Target, a glutaredoxin domain-containing protein from Chlorobiales: MDRKIVMYSTTWCPDCHRTERILNEQKIAFEKVDIEAEPAAAEIVMKHANGKRVVPTLVWNEQGSEKVLLNPRPAQLLEALGVA

Starting nanobody, numbered sequentially along the chain: EVQLVESGGGLVQPGGSLRLSCAASRFTISDYWMIWVRQAPGKGLEWVSEIEPGSGSTKYPDSVKGRFTISRDNAKNTLYLQMNSLRPEDTAVYYCAAAMVDDDGRPLYGLAYRGQGTLVTVSS

Computed backbone of the complex, before any changes:
Amino acid sequence: MDRKIVMYSTTWCPDCHRTERILNEQKIAFEKVDIEAEPAAAEIVMKHANGKRVVPTLVWNEQGSEKVLLNPRPAQLLEALGVA
Amino acid sequence: EVQLVESGGGLVQPGGSLRLSCAASRFTISDYWMIWVRQAPGKGLEWVSEIEPGSGSTKYPDSVKGRFTISRDNAKNTLYLQMNSLRPEDTAVYYCAAAMVDDDGRPLYGLAYRGQGTLVTVSS
Repeated sequence: MDRKIVMYSTTWCPDCHRTERILNEQKIAFEKVDIEAEPAAAEIVMKHANGKRVVPTLVWNEQGSEKVLLNPRPAQLLEALGVA
Repeated sequence: EVQLVESGGGLVQPGGSLRLSCAASRFTISDYWMIWVRQAPGKGLEWVSEIEPGSGSTKYPDSVKGRFTISRDNAKNTLYLQMNSLRPEDTAVYYCAAAMVDDDGRPLYGLAYRGQGTLVTVSS
């Protein structure tokens, strides 16, 4: 529980809902940020995603390093979070 | 300039049917993930259907599966949503949208383009 995950999302995005469901099933806490409601959040996503508005995009710090996942597949998400 | 123009909305009785159209200009719809989203009064946007570029494979949430059918006519560059067995809870503004394709062929739900919407009212 040391991670402070921010998930950049939209409220209707199916990939966002799937990723959120996985995080909840694994009891992993996260903050959800709507890039349609917050233009500055969209800019953050585009900075990480070579100018593309990729959702979901997960960002957190791990051992002093920033980690970024760009619309990870379920297996990629679980592996990056040390669950699989 | 790229535009998506929805049409076909209106008032319909519960159990009725409507066919929505979305005419696209200045881009080829078969190159994009084409998507229908809707917004019920006082609610947030809800994903309703999508169709894969090229192959035309389709997906739906459980709330509309079996009742709604997304399709496209590449010659007319037009996307459709056939809505059958309509319920009062289907009342919403329906938007047509285009998503770019990521490097793995998946839709980028941050969306490239979205229309202004067409109102569907399902009421006695």

All structures and binding changes were computed from predicted interfaces, not measured.

## Trial 1: E50->L and Y109->F

Given E50->L in CDR2 and Y109->F in CDR3, the variant was expected to bind less well than the starting design, the initial template. The mutations removed a charge and a hydroxyl group. Neither design could be placed reliably on the target, so contacts offered no explanation, and both mutations were dropped.

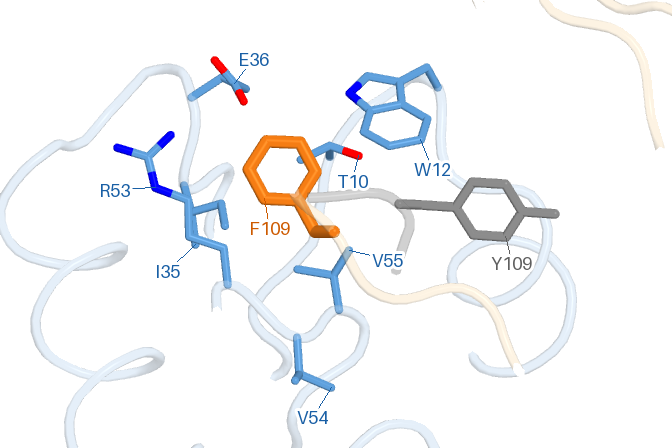
Y109->F near target residues including W12, R53 and V55, with the old side chain gray, the new one orange and the target blue. Only one of the repeated predictions is pictured each time, with dashes for its possible hydrogen bonds; the text goes by what most predictions agree on, which may be fewer bonds.

## Trial 2: L111->R

The L111->R variant, altered in CDR3, was predicted to be by far the stronger binder. The nanobody now took a well-defined position, with its R111 against target loop residue R53. Despite their like charges, arginines can stack, and a flexible, polar side chain probably suited this spot better than leucine. The variant became the template.

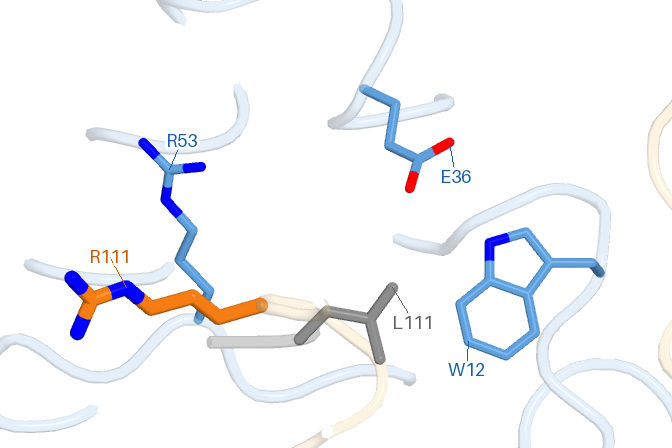
L111->R with target W12, E36 and R53.

## Trial 3: Y109->Q

The effect of Y109->Q in CDR3 was a much looser modelled hold on the target. The tyrosine had rested against target W12, C13, P14 and D15, where a loop enters a helix. With glutamine, no reliable binding mode remained, suggesting that this surface needed a broad ring. Y109 was retained.

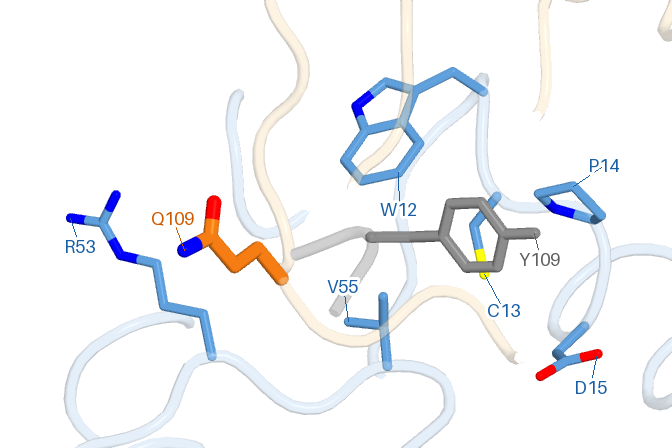
Y109->Q with target W12, C13, P14 and D15.

## Trial 4: I35->F

I35->F in the binder's CDR1 was a predicted impairment. Both side chains touched target W12, but binder W47 lost its contact with that tryptophan. The larger phenylalanine may have crowded the hydrophobic surface that received it. The template was unchanged.

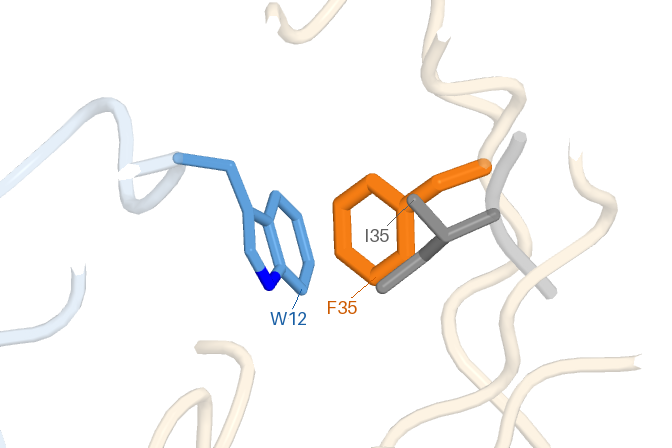
Binder I35->F with target W12.

## Trial 5: D103->E

For D103->E in CDR3, computed binding was sharply down. The aspartate had formed a salt bridge with target K52, which glutamate only grazed. Salt bridges from binder D102 to target K52 and binder D104 to target R73 also disappeared, while binder L45 gained a backbone hydrogen bond to target T11 and binder E50 met target P14. The extra methylene apparently shifted the interface despite preserving charge, and D103 stayed.

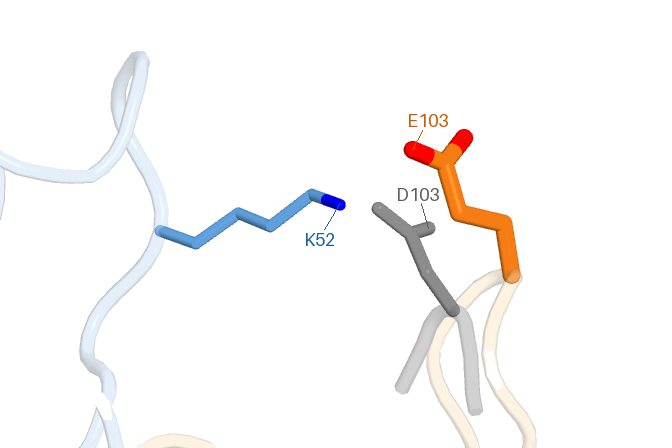
D103->E with target K52.

## Trial 6: Y109->W

Were Y109->W adopted, the target was predicted to be held more weakly. Tryptophan covered the same target stretch, W12 to D15, and added a hydrogen bond to D15, while binder E50 gained a salt bridge with target R18. However, binder W47 left target W12, and binder D102 and D104 lost their salt bridges. Accommodating the larger ring seemed to cost more than it returned, so tyrosine was kept.

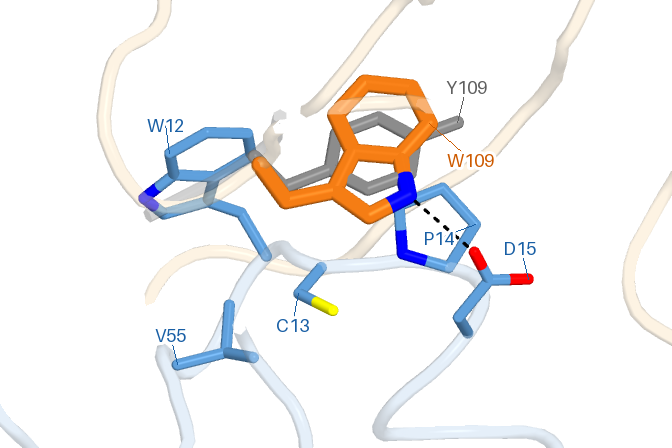
Y109->W with target W12, C13, P14 and D15.

## Trial 7: S55->G

With S55->G in CDR2, the variant was expected to surpass the template in binding. Neither residue touched the target consistently, and binder D102 lost its salt bridge with target K52, so contacts did not explain the gain. Glycine may have eased a turn in the loop. The mutation was carried forward.

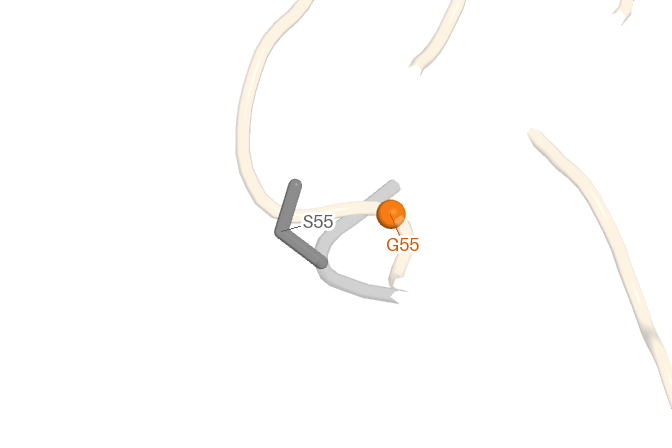
S55->G, with no target residue close enough to draw.

## Trial 8: G110->V

Built from the new template, the CDR3 variant G110->V was modelled as the weaker binder. Glycine had made a backbone-to-backbone hydrogen bond with target R53, whereas valine lay against target T10, I35, R53 and V55. Its neighbours found new contacts, but binder R111, A112 and R114 lost theirs with target R53, W12 and E36, respectively. A side chain here probably blocked the close approach of the backbones. G110 was retained.

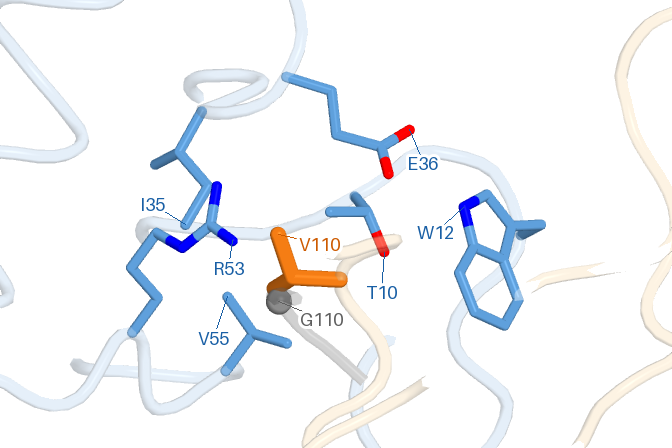
G110->V with target T10, I35, R53 and V55.

## Trial 9: I35->V and G110->Y

Together, binder mutations I35->V and G110->Y greatly loosened the predicted hold. The template had used these positions to touch target W12 and bond to the backbone of target R53, but the variant had no dependable placement. Tyrosine's bulk was a plausible cause, although the smaller valine could have contributed. Neither was kept.

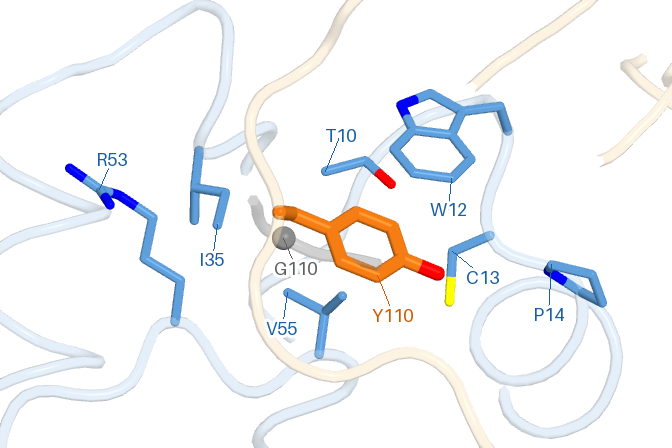
G110->Y with target residues including T10, W12, I35 and R53.

## Trial 10: L108->V

L108->V in CDR3 made essentially no difference to predicted binding. Valine met the same target loop residues as leucine, K52, R53 and V54. Target K52 also gained a contact with binder M100 and a backbone hydrogen bond from binder V101. A smaller aliphatic side chain thus appeared adequate, but the template kept L108.

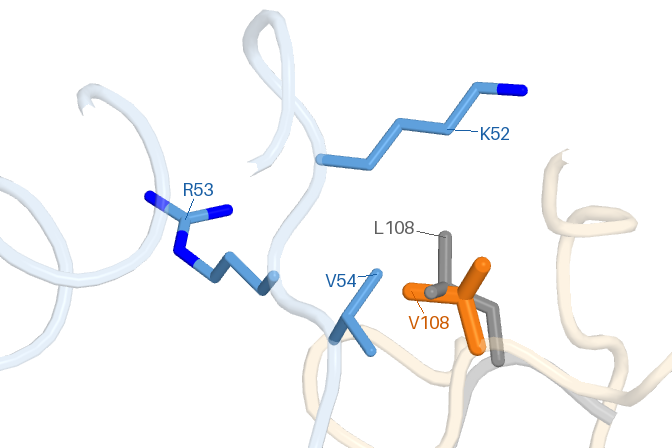
L108->V with target K52, R53 and V54.

## Trial 11: Y109->I

The prediction for Y109->I was a steep fall in binding. Without the tyrosine lying across target W12 to D15, the complex could not be modelled with confidence. Hydrophobicity alone seemed insufficient, perhaps because branched isoleucine could not reproduce a flat aromatic face. The mutation was discarded.

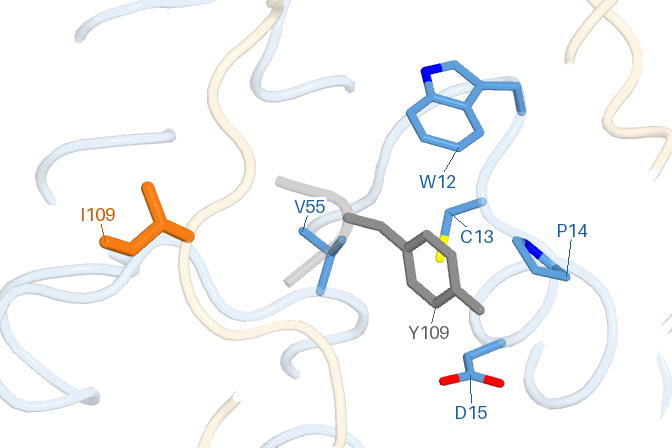
Y109->I, overlaid on the template's pose, with target W12, C13, P14 and D15.

## Trial 12: R111->Y

If R111->Y were adopted, the target was expected to be held far more weakly. Tyrosine lay against target R53 just as arginine had, so the contacts left the loss unexplained. A rigid ring may have adapted less well than a flexible polar chain. R111 remained in the template.

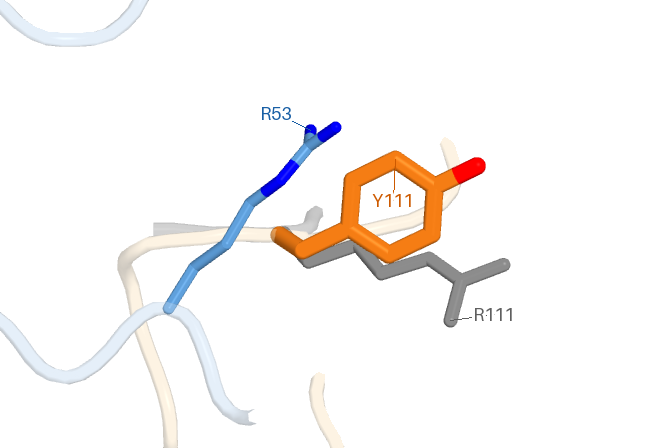
R111->Y with target R53.

## Trial 13: I35->Y and G110->Y

Given binder mutations I35->Y and G110->Y, the variant was expected to fall far short of the template in binding. No trustworthy arrangement emerged. The rings may have crowded target W12 and obstructed the backbone bond to target R53, but their effects could not be separated. Both were dropped.

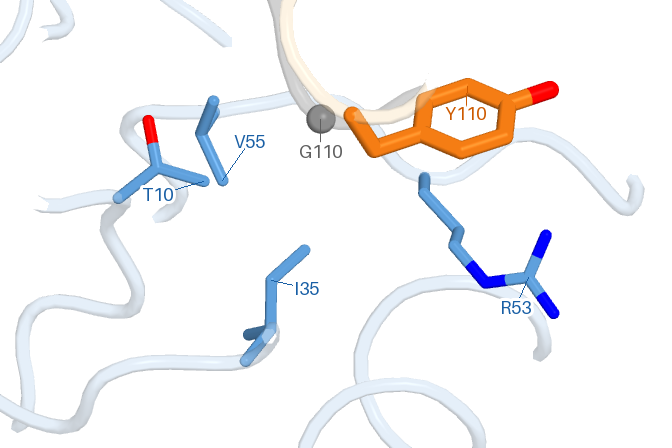
G110->Y with target T10, I35, R53 and V55.

## Trial 14: D102->L

The CDR3 variant D102->L was computed to be a stronger binder than the template. The aspartate by then only brushed target N71, and leucine made glancing contact with target K52 and V54, while binder D103 lost its salt bridge with target K52. These contacts hardly explained the gain, though removing an unpaired charge may have lowered the cost of shedding water. The variant became the template.

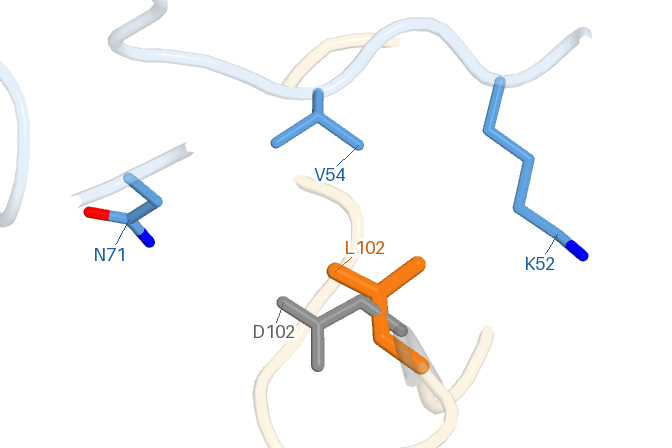
D102->L with target K52, V54 and N71.

## Trial 15: L108->N and G110->F

The combined effect of L108->N and G110->F was a far looser modelled hold. Asparagine exchanged leucine's packing against target R53 and V54 for hydrogen bonds to the target backbone at R53 and V55. Phenylalanine met target I35, E36 and R53 but lacked glycine's backbone bond. Binder R111 left target R53 and replaced binder R114 as the salt-bridge partner of target E36, and binder A112 left target W12. The resemblance to G110->V suggested that bulk at binder position 110 contributed, although neither mutation was tested alone. The template stood.

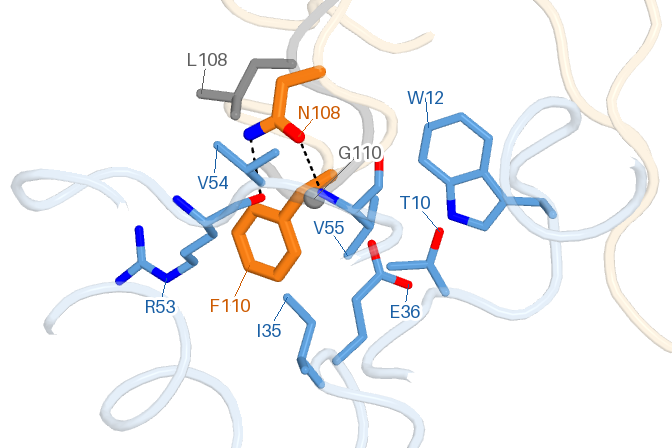
L108->N and G110->F with target I35, E36, R53, V54 and V55.

## Trial 16: M100->V and R106->Y

M100->V with R106->Y, both in CDR3, was a large predicted impairment. The methionine had scarcely reached target K52, whereas the arginine had lain against target N71 and R73 and hydrogen bonded to the N71 backbone, despite the like charges of target R18 and R73. The variant's position on the target was uncertain. Losing the arginine may have mattered more, but the pair could not establish this, and neither mutation was kept.

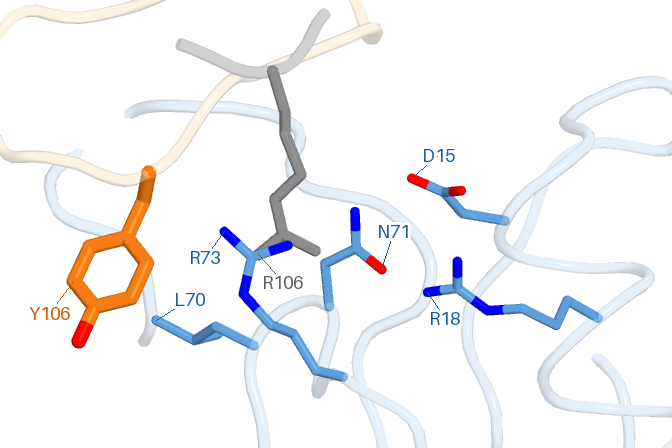
R106->Y, overlaid on the template's pose, with target R18, N71 and R73.

## Trial 17: I29->F and R111->Q

For I29->F in CDR1 with R111->Q in CDR3, predicted binding was up. Glutamine stayed against target R53, added a hydrogen bond to its backbone and removed the close pairing of positive charges. Binder L108 also regained contact with target K52. These changes offered a plausible explanation, but an indirect effect of binder position 29, which had no lasting target contact before or after, could not be excluded. Both mutations were kept.

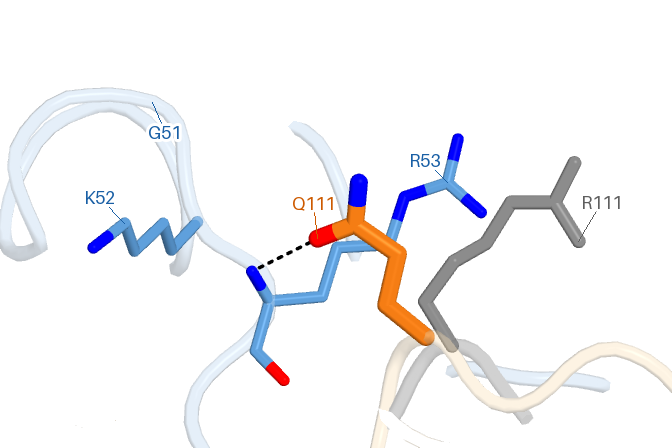
R111->Q with target G51, K52 and R53.

## Final design and target preferences

The best design differed from the start by I29->F, S55->G, D102->L and L111->Q, and was predicted to bind far better, through a confidently modelled interface.

Final sequence: EVQLVESGGGLVQPGGSLRLSCAASRFTFSDYWMIWVRQAPGKGLEWVSEIEPGGGSTKYPDSVKGRFTISRDNAKNTLYLQMNSLRPEDTAVYYCAAAMVLDDGRPLYGQAYRGQGTLVTVSS

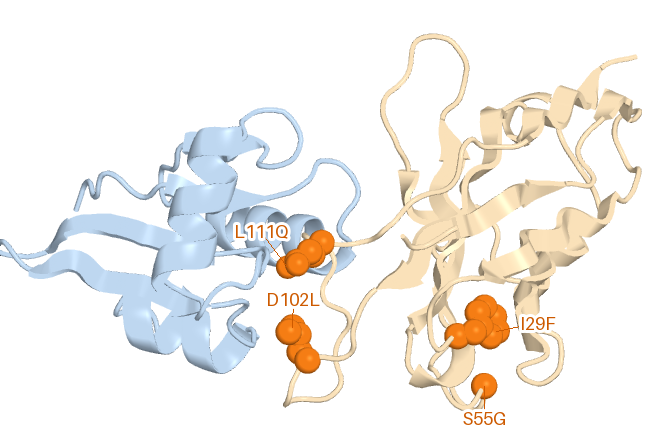
The final complex, with the target pale blue, the binder pale orange and side chains that differ from the start as orange spheres.

The predictions favored a hydrophobic seat for target W12, formed by binder I35, V37, L45, W47, Y109 and A112, with isoleucine preferred to phenylalanine at 35. In CDR3 they favored leucine or valine at 108 along target K52 to V54, tyrosine at 109 across target W12 to D15, glycine at 110 for backbone pairing with target R53, and a flexible polar residue at 111. Binder R106, against target N71 and R73, and binder R114, salt-bridged to target E36, completed the interface, though neither was varied alone. Outside this core, binder G55 and L102 were preferred.

The predictions disfavored the side chains tried in place of binder G110, a non-aromatic residue or larger ring at 109, leucine or tyrosine at 111, and glutamate at 103. They also argued against buying new hydrogen bonds or salt bridges at the expense of the existing fit around target W12 and R53.